Student: A phenylalanine on a helix stands out in this site on a Lactococcus XRE family transcriptional regulator. The binder is an antibody Fv.

Target: MTKTKLQIMREKKGLTVEQLVDKMFEEDVSKNVNFYLKIRLINKKLINLLENKVDPELGEHLIKHSYEEFAQALGCSVDELVEE

Starting design: VH: QVQLVQSGAEVKKPGASVKVSCKASGYTFTDNPMHWVRQAPGQGLEWVGWIDPDNGRTFYAQKFRGRVTMTRDTSISTAYMELSRLRSDDTAVYYCARELDPSDSYNPLLNPWGRGTLVTVSS VL: QAVLTQPPSVSGAPGQRVTISCTGSSSNIGAGFGVHWYQQLPGTAPKLLIYENNNRPSGVPDRFSGSKSGTSASLAITGLQAEDEADYYCQSGDALYKGPVFGGGTQLTVL

How do they meet?

Tutor: All structures and binding effects here are predictions; none is measured. HC and LC mark the antibody's heavy and light chains, each numbered sequentially; unmarked residues are the target's. Your phenylalanine, Phe35, and nearby Ile39 lie against HC Tyr106 and LC Phe33. CDR-L3 reaches Phe25, Ile42, Leu46, Leu62 and His65, while HC Arg65 and LC Lys98 pair with Glu69. Each variant is made from, and compared with, the best design so far, the incumbent.

Student: Is binding better after HC R57S, HC S105T and LC D94F, or not?

Tutor: Not. It's predicted to be far worse. LC Asp94 rests against Leu62, while the HC positions contribute little contact. The variant has no reliable pose, so its new contacts are unknown.

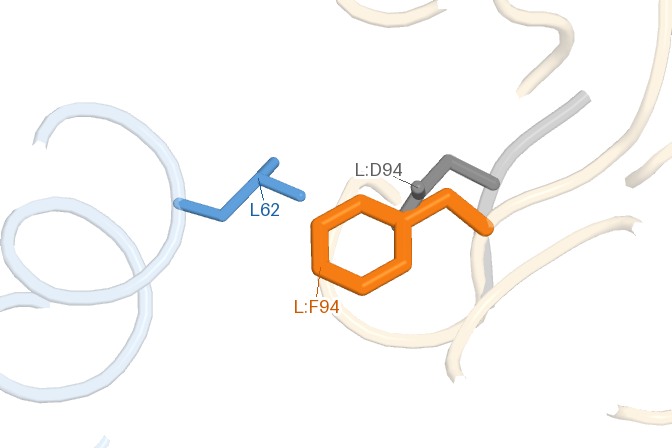
LC D94F beside Leu62, with the old side chain gray, the new orange and target residues blue. In every panel, a dashed line is a polar contact in that particular model; the description keeps to bonds found in a majority of the models.

Student: Are HC S105N, LC N28D and LC F33L deleterious to binding?

Tutor: Yes, severely, in the prediction. Leucine may cover Phe35 and Ile39 less well than the LC Phe33 ring, but no dependable pose shows this.

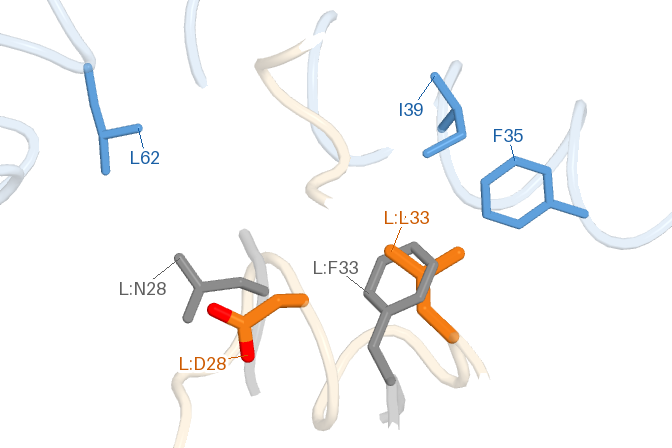
LC F33L and N28D with Phe35, Ile39 and Leu62.

Student: Do HC R57K and LC K98M help or hurt?

Tutor: They're predicted to hurt badly, leaving the pose uncertain. LC Lys98 touches Phe25, hydrogen-bonds to the Met24 backbone and salt-bridges Glu69. Methionine cannot make those polar links, which may matter in this setting, though the substitutions aren't separated.

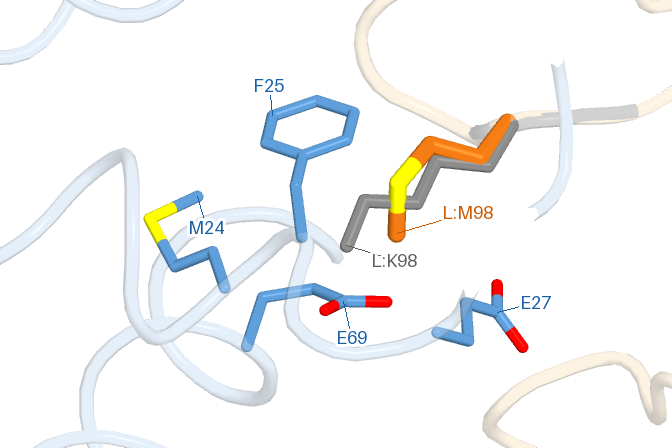
LC K98M on the earlier pose, with Met24, Phe25 and Glu69.

Student: Can you tell me whether HC D104N, HC Y106F and LC A95I improve or worsen binding?

Tutor: They greatly worsen predicted binding, with no trustworthy pose. LC Ala95 nestles against Ile39 and Ile42, where isoleucine may not fit. HC Asp104's hydrogen bond to the Lys31 backbone could also suffer.

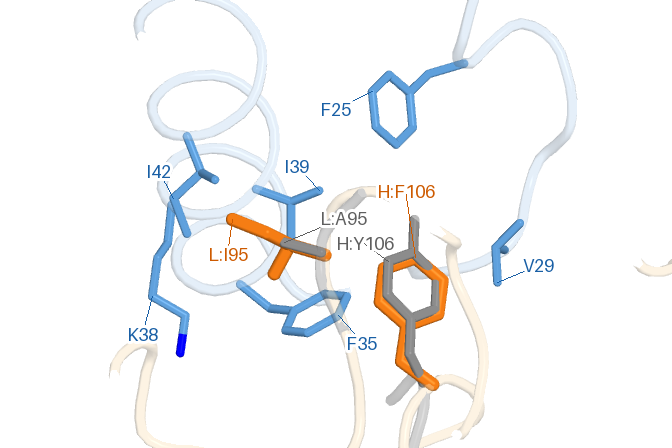
LC A95I and HC Y106F on the earlier pose, with Phe35, Ile39 and Ile42.

Student: Predict the consequence of HC S105L, HC Y106F and LC Y97V for target engagement.

Tutor: Probably much weaker engagement. HC Tyr106 loses its hydroxyl, and LC Tyr97 its ring against His65. Without a settled pose, the cause stays open.

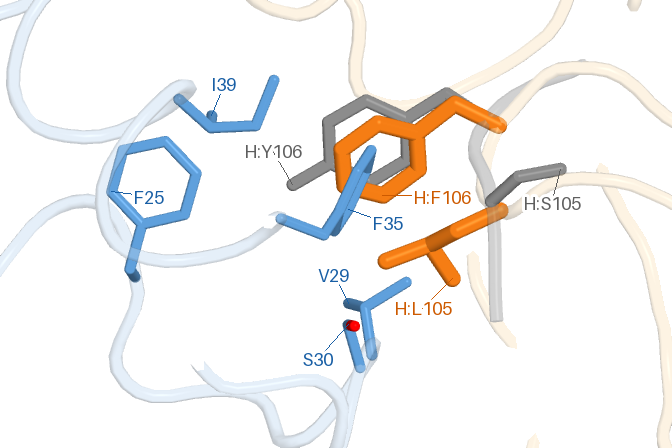
HC Y106F and S105L on the earlier pose, with Phe35 and Ile39.

Student: Is binding better after LC A31M and K98A?

Tutor: No, it's computed to be far worse, with no clear placement. LC Ala31 bonds to Lys38 through its backbone, which methionine retains, so I suspect more the shortening of LC Lys98, which reaches Phe25 and Glu69.

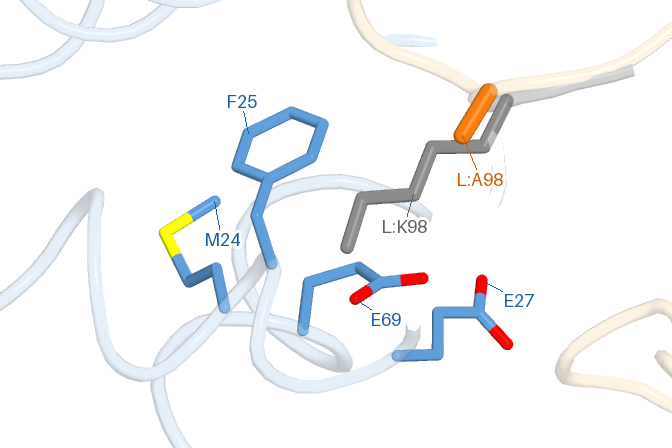
LC K98A on the earlier pose, with Met24, Phe25 and Glu69.

Student: Are LC S27G, L96M and K98I deleterious?

Tutor: Yes, strongly, as modelled, and the pose is unresolved. LC Leu96's fit against Ile42, Asn43 and Leu46 and LC Lys98's polar links are both at stake, so blame can't be assigned.

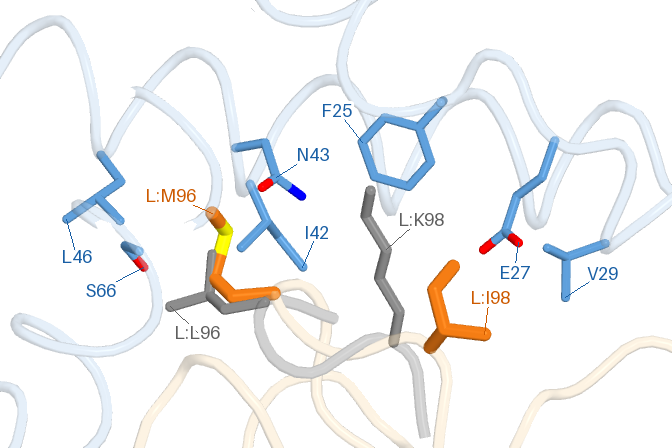
LC L96M and K98I on the earlier pose, with Phe25, Ile42 and Leu46.

Student: Do HC D104S, LC Y97L and LC K98N help or hurt?

Tutor: They're expected to hurt greatly. The original residues reach Lys31, His65 and Glu69, respectively. Smaller replacements may fall short, though no credible pose confirms it.

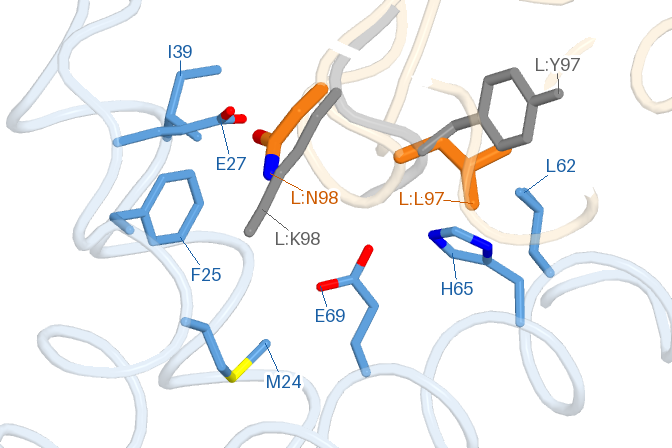
LC K98N and Y97L on the earlier pose, with Phe25, His65 and Glu69.

Student: Do HC F59W, LC N28D and LC F33Y improve or worsen binding?

Tutor: They sharply worsen predicted binding, and placement is uncertain. LC Asn28 grazes Leu62, and LC Phe33 covers Phe35 and Ile39. A charge and a hydroxyl may suit those greasy neighbours poorly.

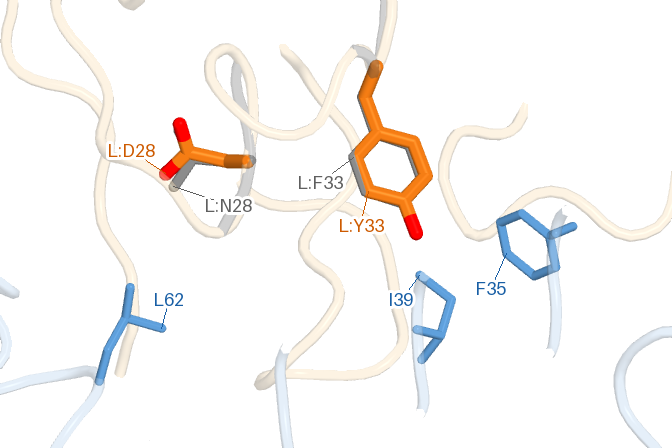
LC F33Y and N28D on the earlier pose, with Phe35, Ile39 and Leu62.

Student: Predict the consequence of HC P33S, HC R57K and LC L96I.

Tutor: Probably stronger engagement, making this the incumbent. LC Ile96 keeps Leu46 and the backbone hydrogen bond to His65, trading Ile42 and Asn43 for Leu58. Its branching may suit those leucines. HC Ser33 makes no lasting contact and HC Lys57 only brushes Val29, but either could contribute.

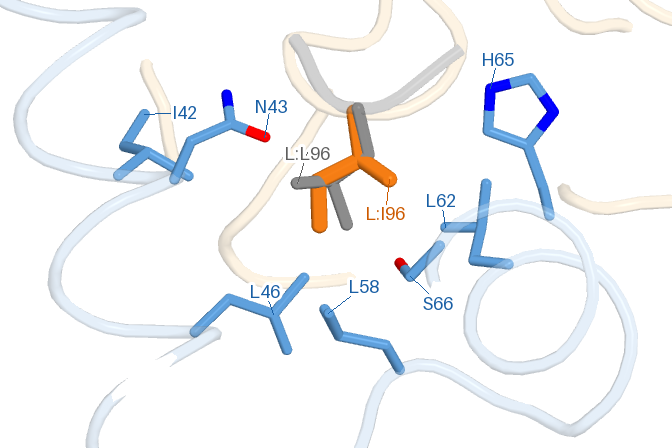
LC L96I with Ile42, Leu46, Leu58 and His65.

Student: Is binding better after HC S105Y, LC S26R and LC A95D?

Tutor: No, it's predicted to be far worse, without a reliable pose. Aspartate may bury a charge where LC Ala95 meets Ile39 and Ile42; the others enlarge residues that only skim the target.

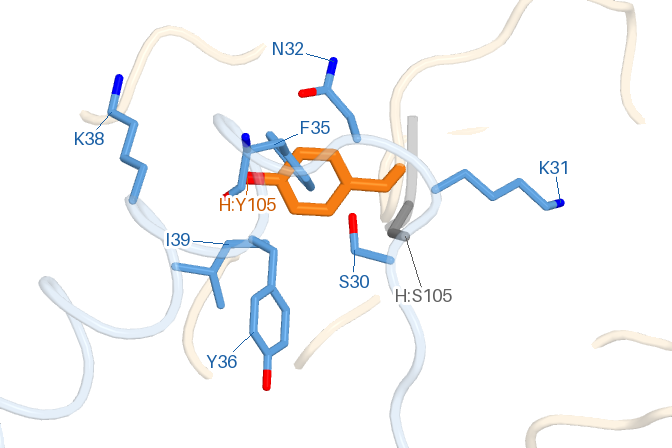
HC S105Y on the earlier pose, with Ser30 and Phe35.

Student: Are HC Y106E, LC S27D and LC F33E deleterious?

Tutor: Yes, highly, by prediction, and no firm pose emerges. Both rings against Phe35 become carboxylates, plausibly poor partners for a hydrophobic patch near acidic Asp28.

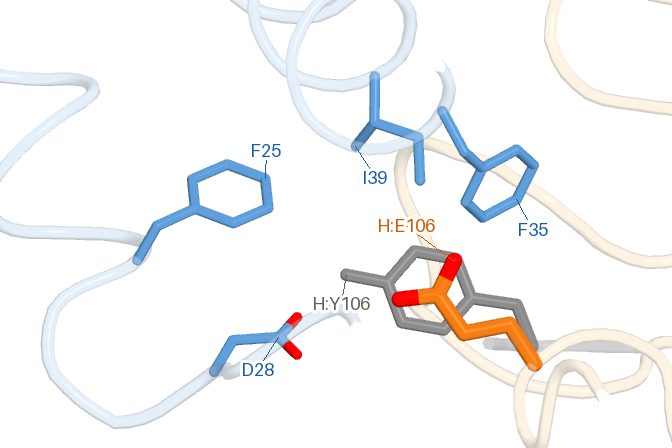
HC Y106E on the earlier pose, with Asp28, Phe35 and Ile39.

Student: Do LC A31D, A95Y and I96T help or hurt?

Tutor: They hurt modelled binding badly, leaving no convincing pose. Tyrosine may crowd Ile39 and Ile42, while threonine offers Leu46 and Leu58 less hydrophobic surface.

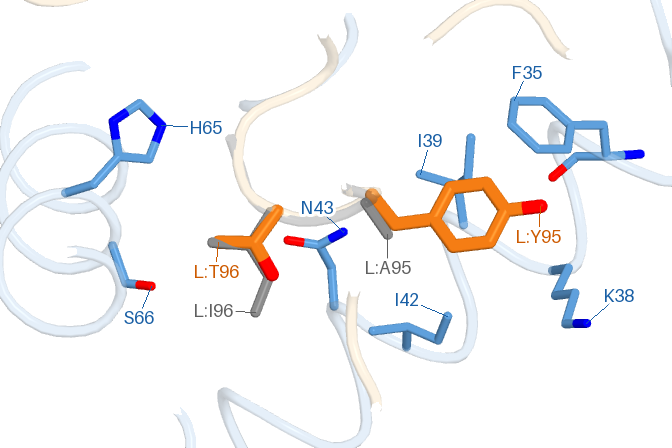
LC I96T and A95Y on the earlier pose, with Ile39, Ile42 and His65.

Student: Do LC I96L and K98N improve or worsen binding?

Tutor: They greatly worsen it in the prediction, with the pose unsettled. LC Leu96 is compatible with the starting pose, so suspicion falls on asparagine, probably too short to span Met24, Phe25 and Glu69.

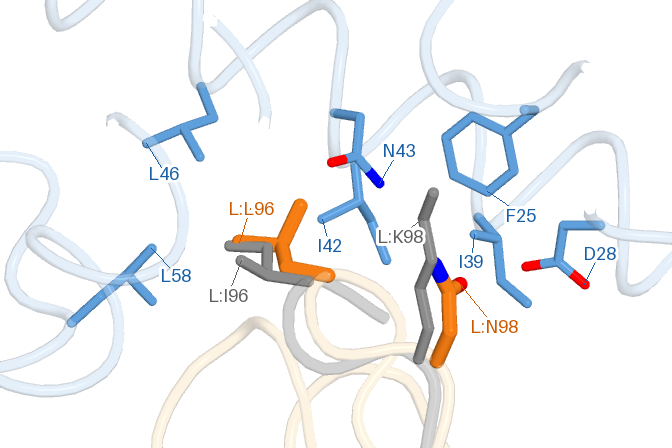
LC I96L and K98N on the earlier pose, with Phe25, Leu46 and Leu58.

Student: Predict the consequence of HC D104M, LC S26G and LC K98F.

Tutor: Probably weaker engagement. LC Phe98 lies against Met24, Phe25, Ile39, Asn43 and Glu69, without lysine's hydrogen bond or salt bridge; the other two touch only lightly. HC Ser103 gains a backbone bond to Asn32, and LC Tyr97 replaces LC Asp94 against Leu62. The rigid ring may fit awkwardly, but these contacts don't settle the cause.

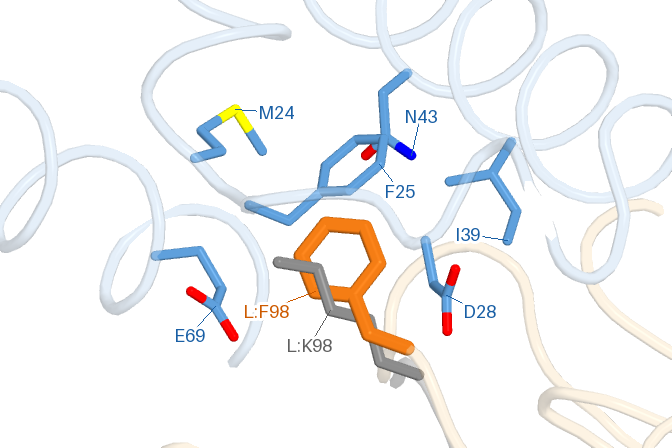
LC K98F with Met24, Phe25, Ile39 and Glu69.

Student: Is binding better after HC S105M, HC Y106W and LC D94G?

Tutor: No, it's expected to be far worse, with no dependable pose. Tryptophan lacks the hydroxyl of HC Tyr106, which now hydrogen-bonds to Asp28, and glycine may loosen CDR-L3 beside Leu62.

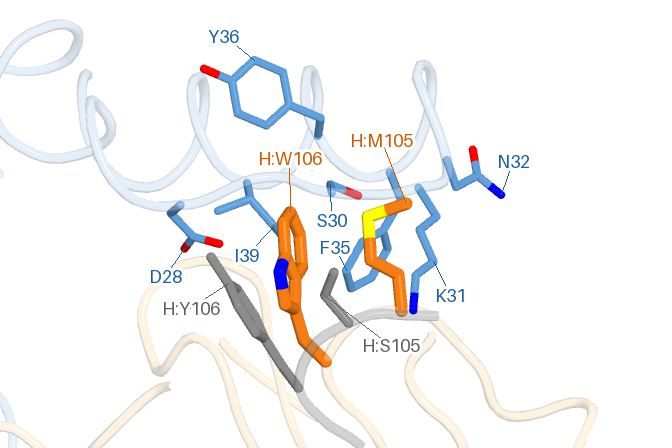
HC Y106W and S105M on the earlier pose, with Asp28, Phe35 and Ile39.

Student: Are HC Y106N, HC N107T and LC Y97R deleterious?

Tutor: No, they're predicted to be advantageous, and this becomes the incumbent. The pose shifts. In CDR-H3, HC Asn106 meets Asn34 and Lys38 instead of Asp28, Phe35 and Ile39, and HC Thr107 newly grazes Asn32 and Phe35. LC Arg97 meets Leu62 rather than His65.

Elsewhere, HC Asp52 gains a salt bridge to Lys31, HC Glu99 a hydrogen bond to Asn32, and HC Gln62 one to Glu68. LC Val3 and LC Asp94 leave Leu62, and LC Ile96 leaves Leu46. The polar gains may outweigh the lost packing, but no single substitution earns the credit.

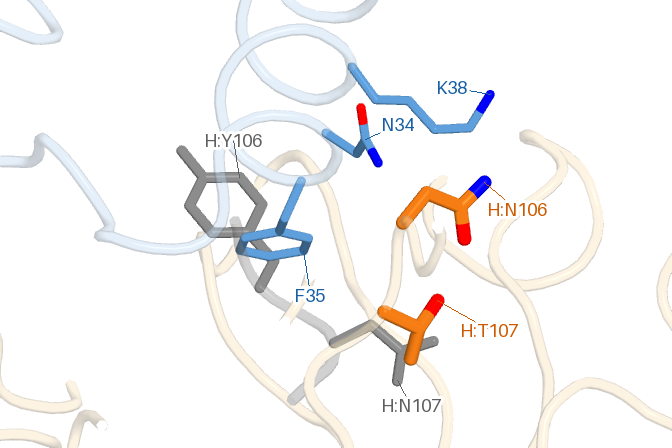
HC Y106N and N107T with Asn34, Phe35 and Lys38, the old binder laid onto the new pose.

Student: Do HC K57R and LC K98M help or hurt?

Tutor: They're predicted to help greatly, and both are kept. HC Arg57 rests on Glu27, as the lysine does. LC Met98 gives up the Met24 hydrogen bond and salt bridges to Asp28 and Glu69, and nestles among Met24, Phe25, Ile39 and Glu69. HC Gln62 trades its Glu68 hydrogen bond for bonds to Glu69 and the His65 backbone, while LC Phe33 leaves Ile39 and Ile42.

A flexible, uncharged chain may fill this partly hydrophobic pocket without the cost of burying lysine. Yet LC K98M fares badly alongside HC R57K in the starting design, so its value seems to depend on the shifted pose, HC Arg57, or both.

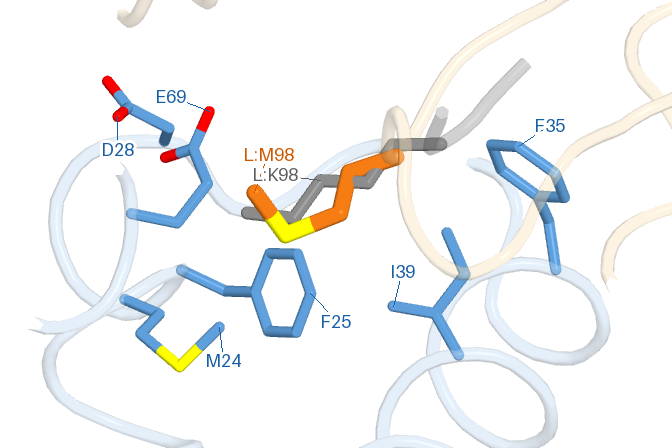
LC K98M with Met24, Phe25, Ile39 and Glu69.

Student: Which design is best overall?

Tutor: This last one, predicted to bind far better than the start, with a confident interface. It carries HC P33S, Y106N and N107T, and LC L96I, Y97R and K98M; HC Arg57 is restored.

Final design: VH: QVQLVQSGAEVKKPGASVKVSCKASGYTFTDNSMHWVRQAPGQGLEWVGWIDPDNGRTFYAQKFRGRVTMTRDTSISTAYMELSRLRSDDTAVYYCARELDPSDSNTPLLNPWGRGTLVTVSS VL: QAVLTQPPSVSGAPGQRVTISCTGSSSNIGAGFGVHWYQQLPGTAPKLLIYENNNRPSGVPDRFSGSKSGTSASLAITGLQAEDEADYYCQSGDAIRMGPVFGGGTQLTVL

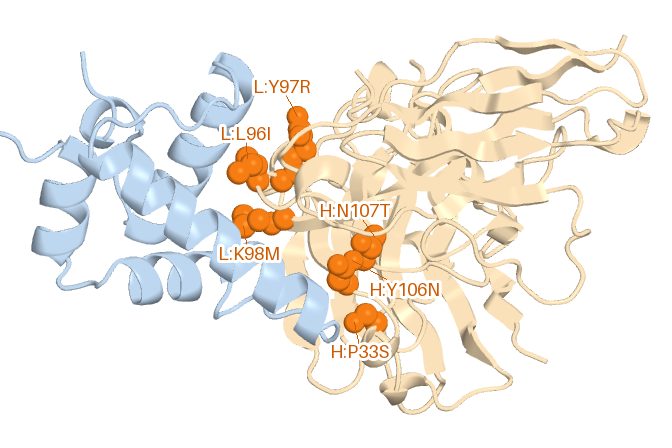
The final complex, target pale blue and binder pale orange, with side chains that differ from the start as orange spheres.

Student: What does this target want from a binder?

Tutor: The predictions favor a hydrophobic centre: small LC Ala95 against Ile39 and Ile42, branched LC Ile96 against Leu58, Leu62 and His65, aromatic LC Phe33 on Phe35 and, in the final setting, flexible LC Met98 beside Met24 and Phe25. Around it they favor polar partners: HC Asp52 for Lys31, HC Glu99 for Asn32, HC Asn106 for Asn34, and framework HC Gln62 and HC Arg65 for Glu69.

They disfavor variants that enlarge LC Ala95, replace LC Phe33, add acids to CDR-L1, or put short, branched or aromatic residues at LC position 98. Those substitutions always come with others, so each warning is an inference.